A phenylalanine stands on a helix of our target, the DUF4440 domain-containing protein from Mammaliicoccus sciuri. It belongs to a site rich in aromatic side chains, with charged ones scattered among them.

Here is the target: MDASNRKDKSFILNLLDEDFKEIGKSGRMIYKRDIEEGTLHTFDYEISDFIVEKIQKGIVLTTYELINKTDHITTKRSTLWIRKQSEWKMRFHQGTTVKK

And here is our starting binder, a nanobody: QVQLVESGGGMVQPGGSLRLSCAASGFTFSNYFMSWVRRAPGKGPEWVSYIASQGDITIYADSVKGRFTISRDNAKNTLYLQMNSLKPEDTALYYCARTPPDPHSGANYWGQGTQVTVSS

Predicted structure:
């Protein structure tokens, strides 16, 4: 079964808080509605150094390194998770390119 | 080289229980969030449950909350779904998926699925 962009997009959108935001590569703010309107791209990747930090009940920070296997670009990433109505949602995301 | 192999499906009566397993290989399992996704006859994929890399965050679709429990054993590279109080509407092909923990990547790898059929 091949995952379609529409079905993958619905899955990811279920993980996003309504107030989700991200600082994009150019410094521009990205909101949930921008992801709803845009195209979700899938790629082959590897993740390392994944760390989960419980800030407090219902608030978790995750950080990790992601290697995009297609373009060989490495980023360090952070995601803030919040718990609402017994569900965890992504509240904030940011990636920073690792220069070598 | 990434492989996900689901097992544990079968036929059960309404109210019954099943435990699904997913054996992972070809990647560092403990670094990834994992999910269960199901596809009922005539429907598209439906997200069921999501678990963080260390098992300390679990998230469920409303339709399965209180009945299904996702878990993982990182020492055995195995993901689980305990399904209790099964209903006919839970009938579906259940897939284990590797889900990246970022908002731009969809699940890139799926197993072949294991069939769950709930009928009297």
């Amino acid at each position: 079964m091949d995952a379609s962009n529409r079905k993958d997009k619905s899955f990811i959108l279920n993980l996003l808080d309504e107030d989700f935001k991200e600082i994009g590569k150019s410094g521009r703010m990205i909101y949930k509605r921008d992801i709803e309107e845009g195209t979700l791209h899938t790629f082959d990747y590897e993740i390392s150094d994944f760390i989960v930090e419980k800030i407090q009940k219902g608030i978790v920070l995750t950080t990790y390194e992601l290697i995009n296997k297609t373009d060989h670009i490495t980023t360090k990433r952070s995601t803030l998770w919040i718990r609402k109505q017994s569900e965890w949602k992504m509240r904030f995301h940011q990636g920073t390119t690792v220069k070598k | 080289q990434v492989q996900l192999v689901e097992s544990g499906g079968g036929m059960v009566q309404p109210g019954g229980s099943l435990r699904l397993s997913c054996a992972a290989s070809g990647f560092t399992f403990s670094n990834y969030f994992m999910s269960w996704v199901r596809r009922a006859p005539g429907k598209g994929p439906e997200w069921v449950s999501y678990i963080a890399s260390q098992g300390d965050i679990t998230i469920y679709a409303d339709s399965v909350k209180g009945r299904f429990t996702i878990s993982r054993d990182n020492a055995k590279n195995t993901l689980y779904l305990q399904m209790n109080s099964l209903k006919p509407e839970d009938t579906a092909l259940y897939y284990c998926a590797r889900t990246p923990p970022d908002p731009h990547s969809g699940a890139n790898y799926w197993g072949q699925g294991t069939q769950v059929t709930v009928s009297s």

Every structure and effect on binding here comes from a prediction model, not a laboratory test. Numbering runs sequentially along each chain.

That phenylalanine, Phe11, initially meets the binder's Ser35, Trp47 and Thr99. Each trial alters the best design so far, which we call the parent sequence.

## Trial 1: Positions 53 and 57

The mutant with serine 53 to arginine and isoleucine 57 to valine is predicted to bind less avidly than the parent sequence. Originally, these CDR2 residues rest on the target, Ser53 against Phe50 and Ile57 against Val60 and Trp88. The mutant cannot be placed reliably, so contacts cannot tell us which change hurts.

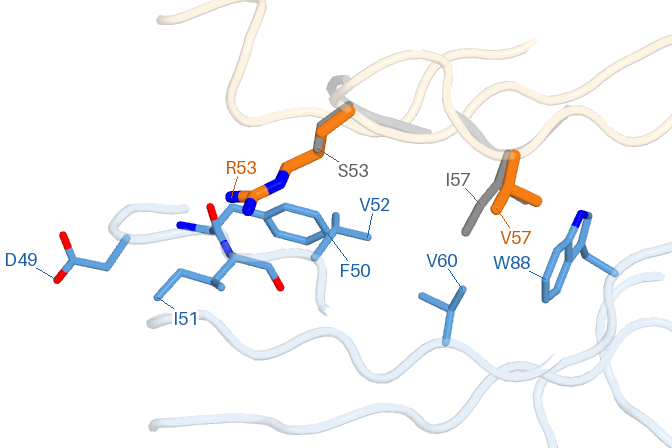
Serine 53 to arginine and isoleucine 57 to valine, overlaid on the earlier pose, with old side chains gray, new ones orange, and target residues including Phe50, Val60 and Trp88 blue. Only one of the repeated predictions is pictured each time, with dashes for its possible hydrogen bonds; the text follows the consensus of the predictions, so the two can differ.

## Trial 2: Position 107

Next comes alanine 107 to leucine, and predicted affinity is maintained. This CDR3 alanine grazes the target's Asp8, whereas leucine reaches Phe11. Meanwhile, binder Ser105 leaves target Phe43, perhaps cancelling the gain. We keep alanine.

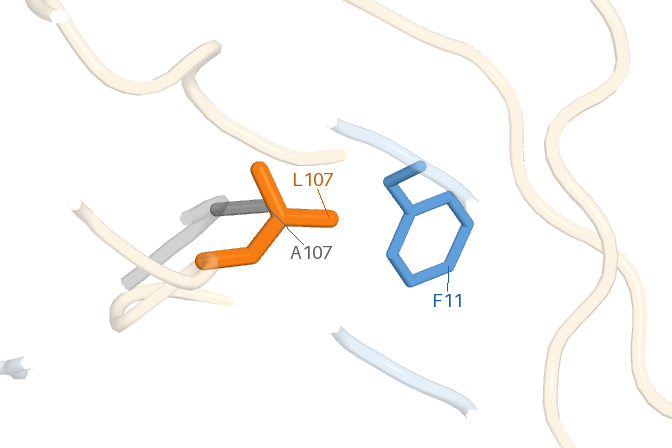
Alanine 107 to leucine, beside target Phe11.

## Trial 3: Positions 101 and 103

With proline 101 to leucine and proline 103 to lysine, the binder is expected to underperform the parent sequence. Pro101 lies against the target's Ile47, Phe50 and Tyr64, and Pro103 against its Phe20, Met90 and His93. No dependable pose emerges afterward. The prolines may brace CDR3, and lysine may suit that largely nonpolar patch poorly.

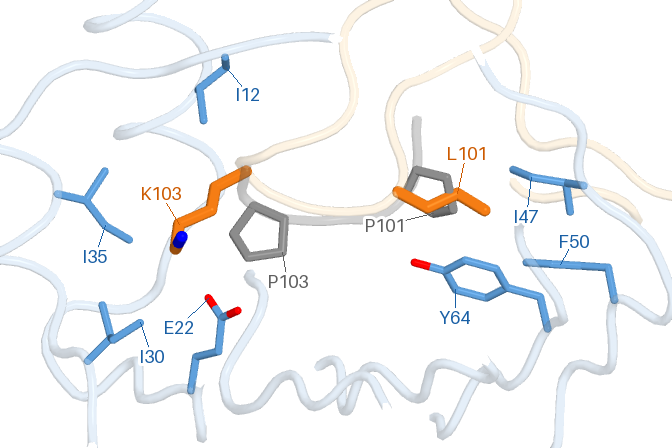
Proline 101 to leucine and proline 103 to lysine, with target Glu22, Ile47, Phe50 and Tyr64.

## Trial 4: Position 52

Alanine 52 to methionine likely makes a better binder than the parent sequence, the model predicts. Alanine has no consistent partner, while methionine's long, flexible side chain reaches target Trp81. Covering that ring plausibly explains the gain, although binder Asp102 also acquires a salt bridge to target Arg77, and contacts with target Lys7 and Phe43 lapse. We carry methionine forward.

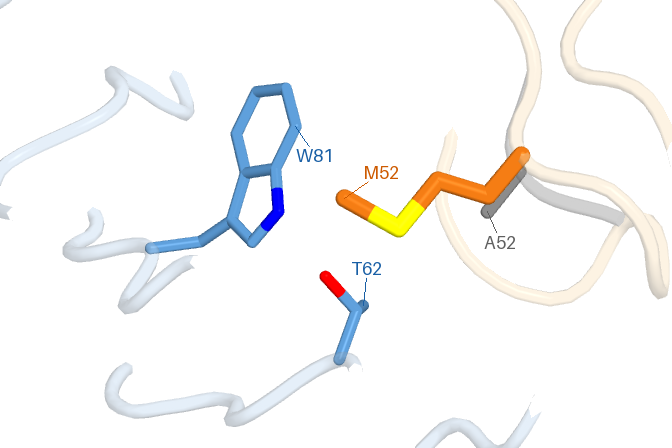
Alanine 52 to methionine, near target Thr62 and Trp81.

## Trial 5: Position 105

The serine 105 to tryptophan mutant is expected to bind much as the parent sequence does. Serine only skims the target, while tryptophan leans on its loop residues Thr42 and Phe43. Contacts with target Tyr45, Glu87 and Ile30 are lost elsewhere, possibly offsetting this. Serine stays.

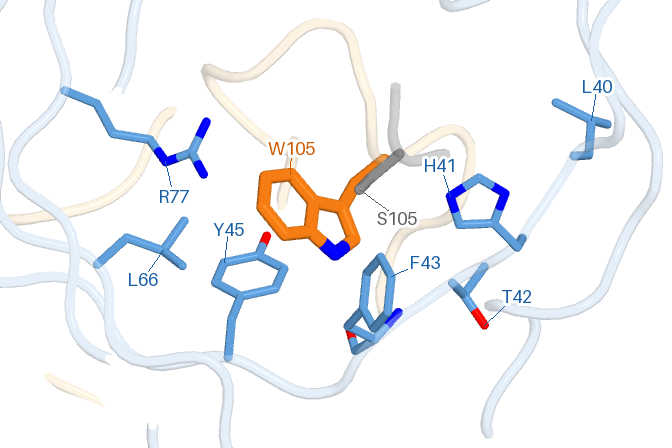
Serine 105 to tryptophan, with target Thr42 and Phe43.

## Trial 6: Positions 98 and 106

Now take arginine 98 to leucine with glycine 106 to phenylalanine: predicted affinity worsens. Position 98 remains marginal, while phenylalanine turns glycine's faint touch into packing against target Ala3, Phe11 and Leu40. However, binder Tyr32 loses its hydrogen bond to the target's Ile47 backbone. We cannot blame either change alone.

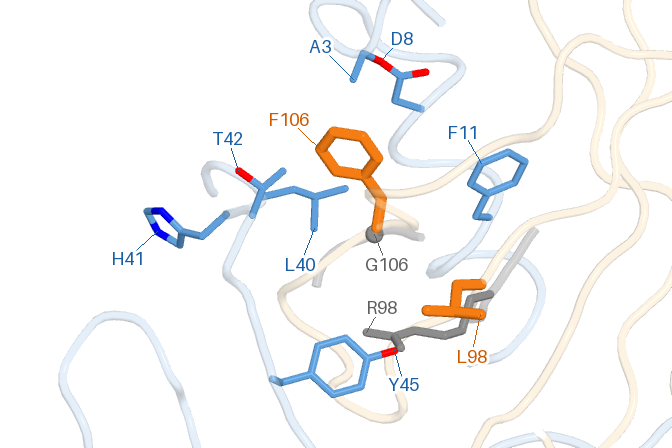
Arginine 98 to leucine and glycine 106 to phenylalanine, with target Ala3, Phe11, Leu40 and Tyr45.

## Trial 7: Position 105

With serine 105 to lysine included, predicted binding tracks the parent sequence closely. Lysine settles against target Phe43, which serine only brushes, and nearby hydrogen bonds reshuffle. Since tryptophan fares similarly, this position seems tolerant. We retain serine.

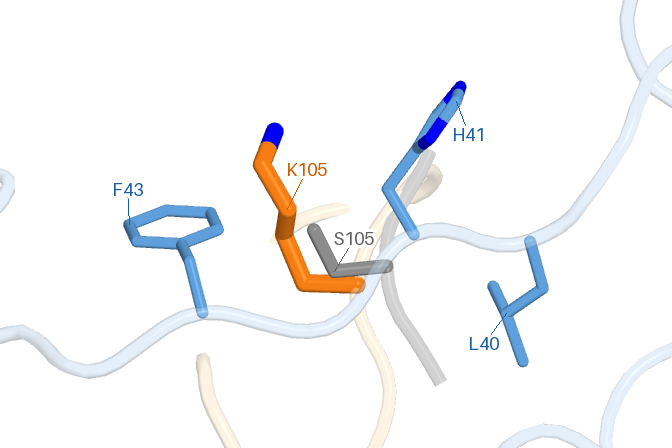
Serine 105 to lysine, by target Leu40, His41 and Phe43.

## Trial 8: Positions 106 and 108

Glycine 106 to histidine plus asparagine 108 to aspartate gives a binder modelled as on par with the parent sequence. Histidine adds packing against target Asp8 and Leu40 and a backbone hydrogen bond with His41. Position 108 switches its hydrogen bond from target Phe43 to Tyr45. Losses elsewhere, including binder Pro101's bond to target Tyr64, may balance this. Neither change is kept.

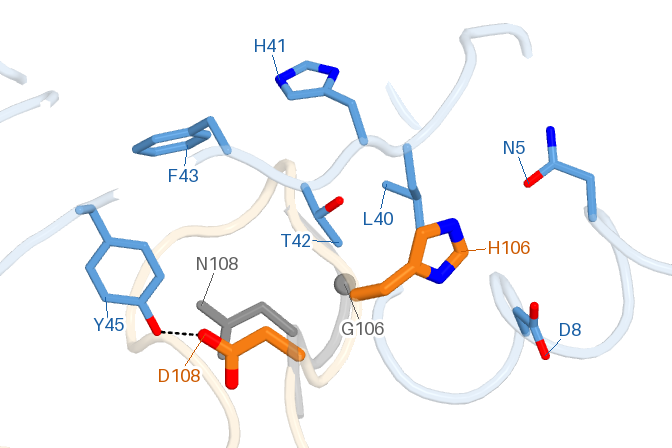
Glycine 106 to histidine and asparagine 108 to aspartate, with target Asp8, Leu40, His41 and Tyr45.

## Trial 9: Positions 105 and 109

The mutant combining serine 105 to alanine and tyrosine 109 to phenylalanine is predicted to bind about as well as the parent sequence. Alanine fits against target Phe43, and position 109 gives up a glancing contact with target Asp44. Neither hydroxyl appears important, and the parent sequence stands.

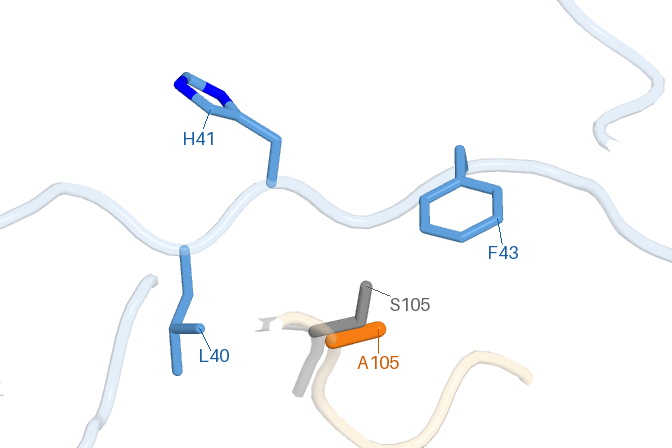
Serine 105 to alanine, near target Leu40, His41 and Phe43.

## Trial 10: Positions 99 and 106

Next are threonine 99 to phenylalanine and glycine 106 to arginine, and computed affinity improves. Phenylalanine keeps threonine's contact with target Phe11 and adds Ile12. Arginine reaches far beyond glycine, lying against target Asp8 and Leu40 and hydrogen bonding to Asn5, Thr42 and, through its backbone, His41. A ring on nonpolar residues and a cation near an acid could both help. We carry both forward.

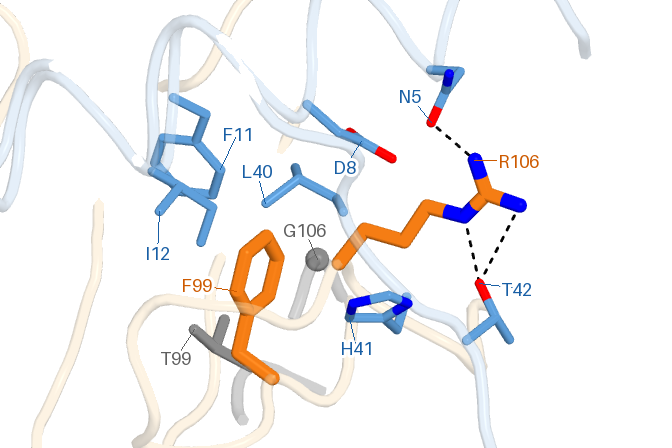
Threonine 99 to phenylalanine and glycine 106 to arginine, with target Asn5, Asp8, Phe11 and Ile12.

## Trial 11: Positions 52 and 108

With methionine 52 to asparagine and asparagine 108 to aspartate, the binder is expected to fall far behind the parent sequence. The shorter, polar residue at 52 abandons the target's Val52, Thr62 and Trp81. Aspartate loses the hydrogen bond to target Phe43 and the packing against Tyr45. Its tolerance in trial 8 points toward position 52, without proving it.

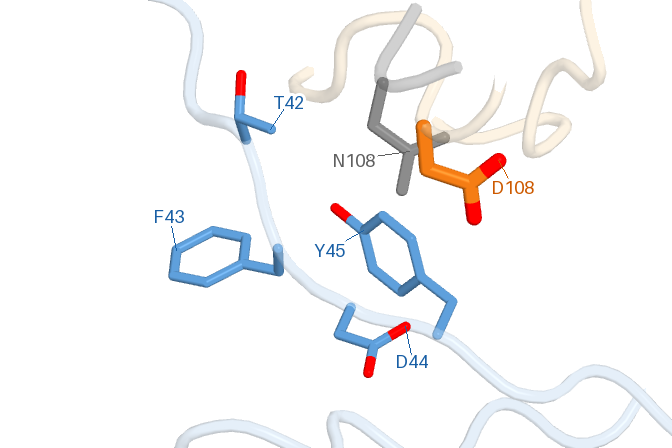
Asparagine 108 to aspartate, beside target Phe43, Asp44 and Tyr45.

## Trial 12: Positions 35 and 107

Serine 35 to isoleucine with alanine 107 to leucine yields a predicted binder far better than the parent sequence. Neither old residue has a steady partner. Isoleucine now meets target Phe11, while leucine remains unengaged. Binder Asn31 gains contacts with target Ser48 and Phe50, and binder Pro100 and Pro101 shed some. Nonpolar cover for Phe11 is an appealing explanation, but isoleucine is never tested alone. Both changes go forward.

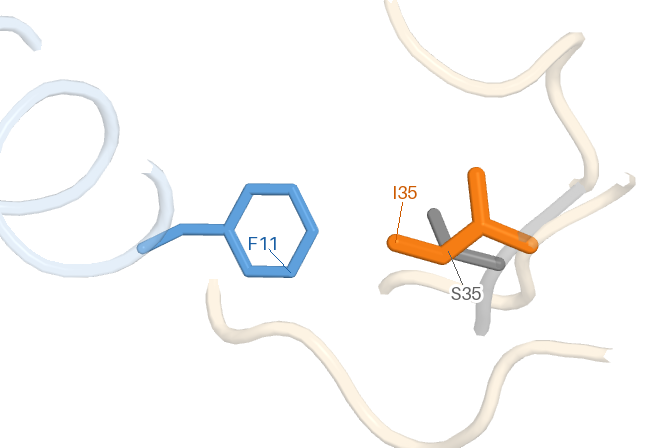
Serine 35 to isoleucine, next to target Phe11.

## Trial 13: Positions 52 and 100

The mutant with methionine 52 to valine and proline 100 to isoleucine is predicted to bind far less avidly than the parent sequence. Valine loses target Trp81, and position 100 moves from the target's Phe11 and Ile12 to its Tyr45 and Ile47. Alanine, asparagine and valine all miss Trp81, suggesting that length matters at 52, though removing proline may also cost.

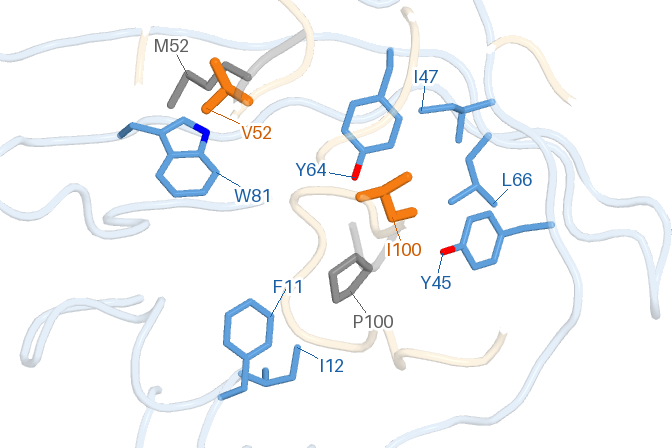
Methionine 52 to valine and proline 100 to isoleucine, with target Phe11, Tyr45, Ile47 and Trp81.

## Trial 14: Position 104

Now comes histidine 104 to phenylalanine, and predicted affinity drops sharply. Both rings lie against the target's Glu22 and Ile35, and phenylalanine adds Ile30, but it cannot hydrogen bond to Glu22 as histidine does. This spot seems to prefer a compact, polar ring.

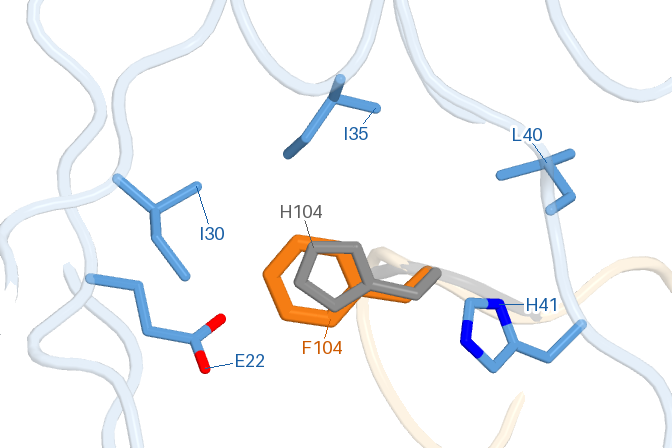
Histidine 104 to phenylalanine, among target Glu22, Ile30 and Ile35.

## Trial 15: Positions 104 and 108

With histidine 104 to tyrosine and asparagine 108 to lysine, the binder is expected to trail the parent sequence by a wide margin. Tyrosine still bonds to target Glu22, but loses target Ile35 and the backbone bond with His41. Lysine rests on target Thr42, which asparagine only grazes. A hydrogen bond without histidine's fit may be insufficient, though lysine could share the blame.

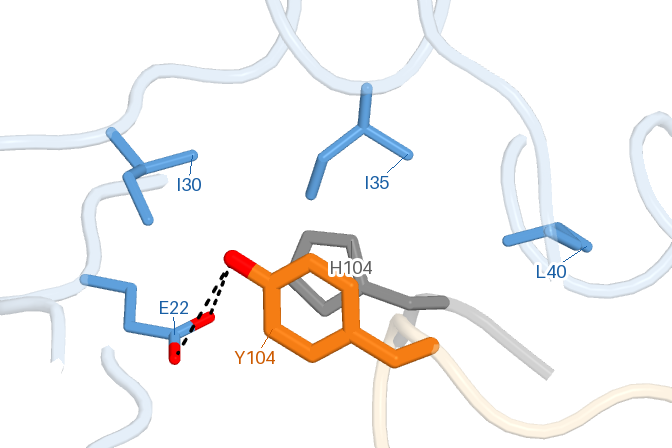
Histidine 104 to tyrosine, with target Glu22, Ile30 and Ile35.

## Trial 16: Position 101

Proline 101 to leucine makes, by prediction, a much poorer binder than the parent sequence. The backbone bond to target Tyr64 survives, but packing shifts from the target's Phe43, Tyr45 and Leu66 to its Ile47, Phe50 and Tyr64. Binder Asn31 and Tyr50 also lose contacts. As in trial 3, proline's rigidity may help seat the loop.

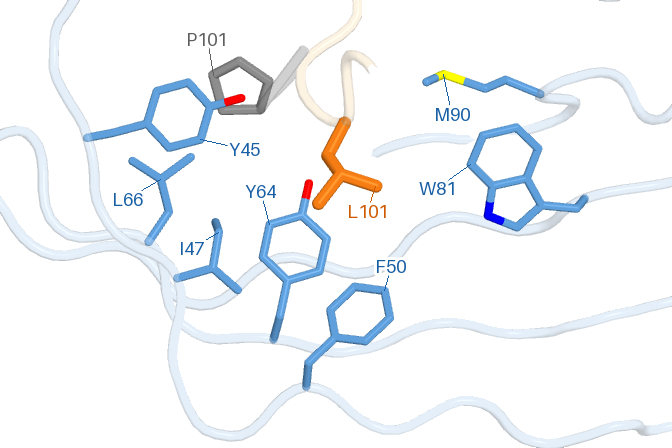
Proline 101 to leucine, with target Tyr45, Ile47, Phe50 and Tyr64.

## What this target wants

The best design comes from trial 12. It combines serine 35 to isoleucine, alanine 52 to methionine, threonine 99 to phenylalanine, glycine 106 to arginine and alanine 107 to leucine. Its interface is confidently modelled, and its predicted binding is far better than at the start.

Here is its sequence: QVQLVESGGGMVQPGGSLRLSCAASGFTFSNYFMIWVRRAPGKGPEWVSYIMSQGDITIYADSVKGRFTISRDNAKNTLYLQMNSLKPEDTALYYCARFPPDPHSRLNYWGQGTQVTVSS

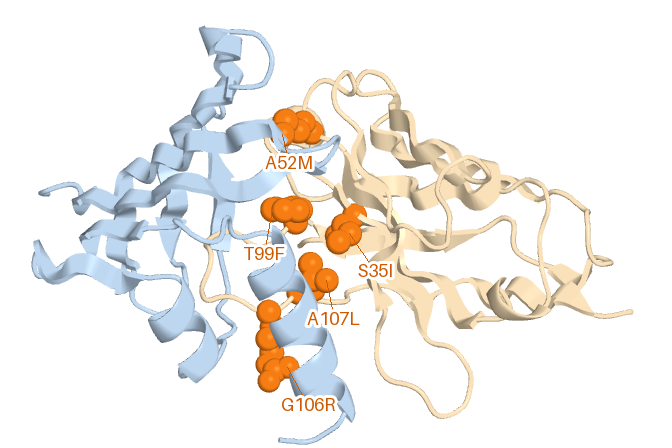
The final complex, with the target pale blue, the binder pale orange, and side chains that differ from the start as orange spheres.

The predictions favor nonpolar cover for the target's Phe11 and Trp81. The binder's Ile35, Trp47, Tyr50, Phe99 and Pro100 surround the first, while its Phe33, Phe99 and long Met52 reach the second. They also favor polar partners for the target's acids, with binder His104 at Glu22 and binder Arg106 forming a salt bridge with Asp8. The support for binder positions 35, 99 and 106 comes from paired changes.

In the binder, the predictions argue against short side chains at 52, larger rings at 104 and replacing the CDR3 prolines, most clearly Pro101. Position 105 accepts very different residues without benefit, so an added contact need not mean stronger predicted binding.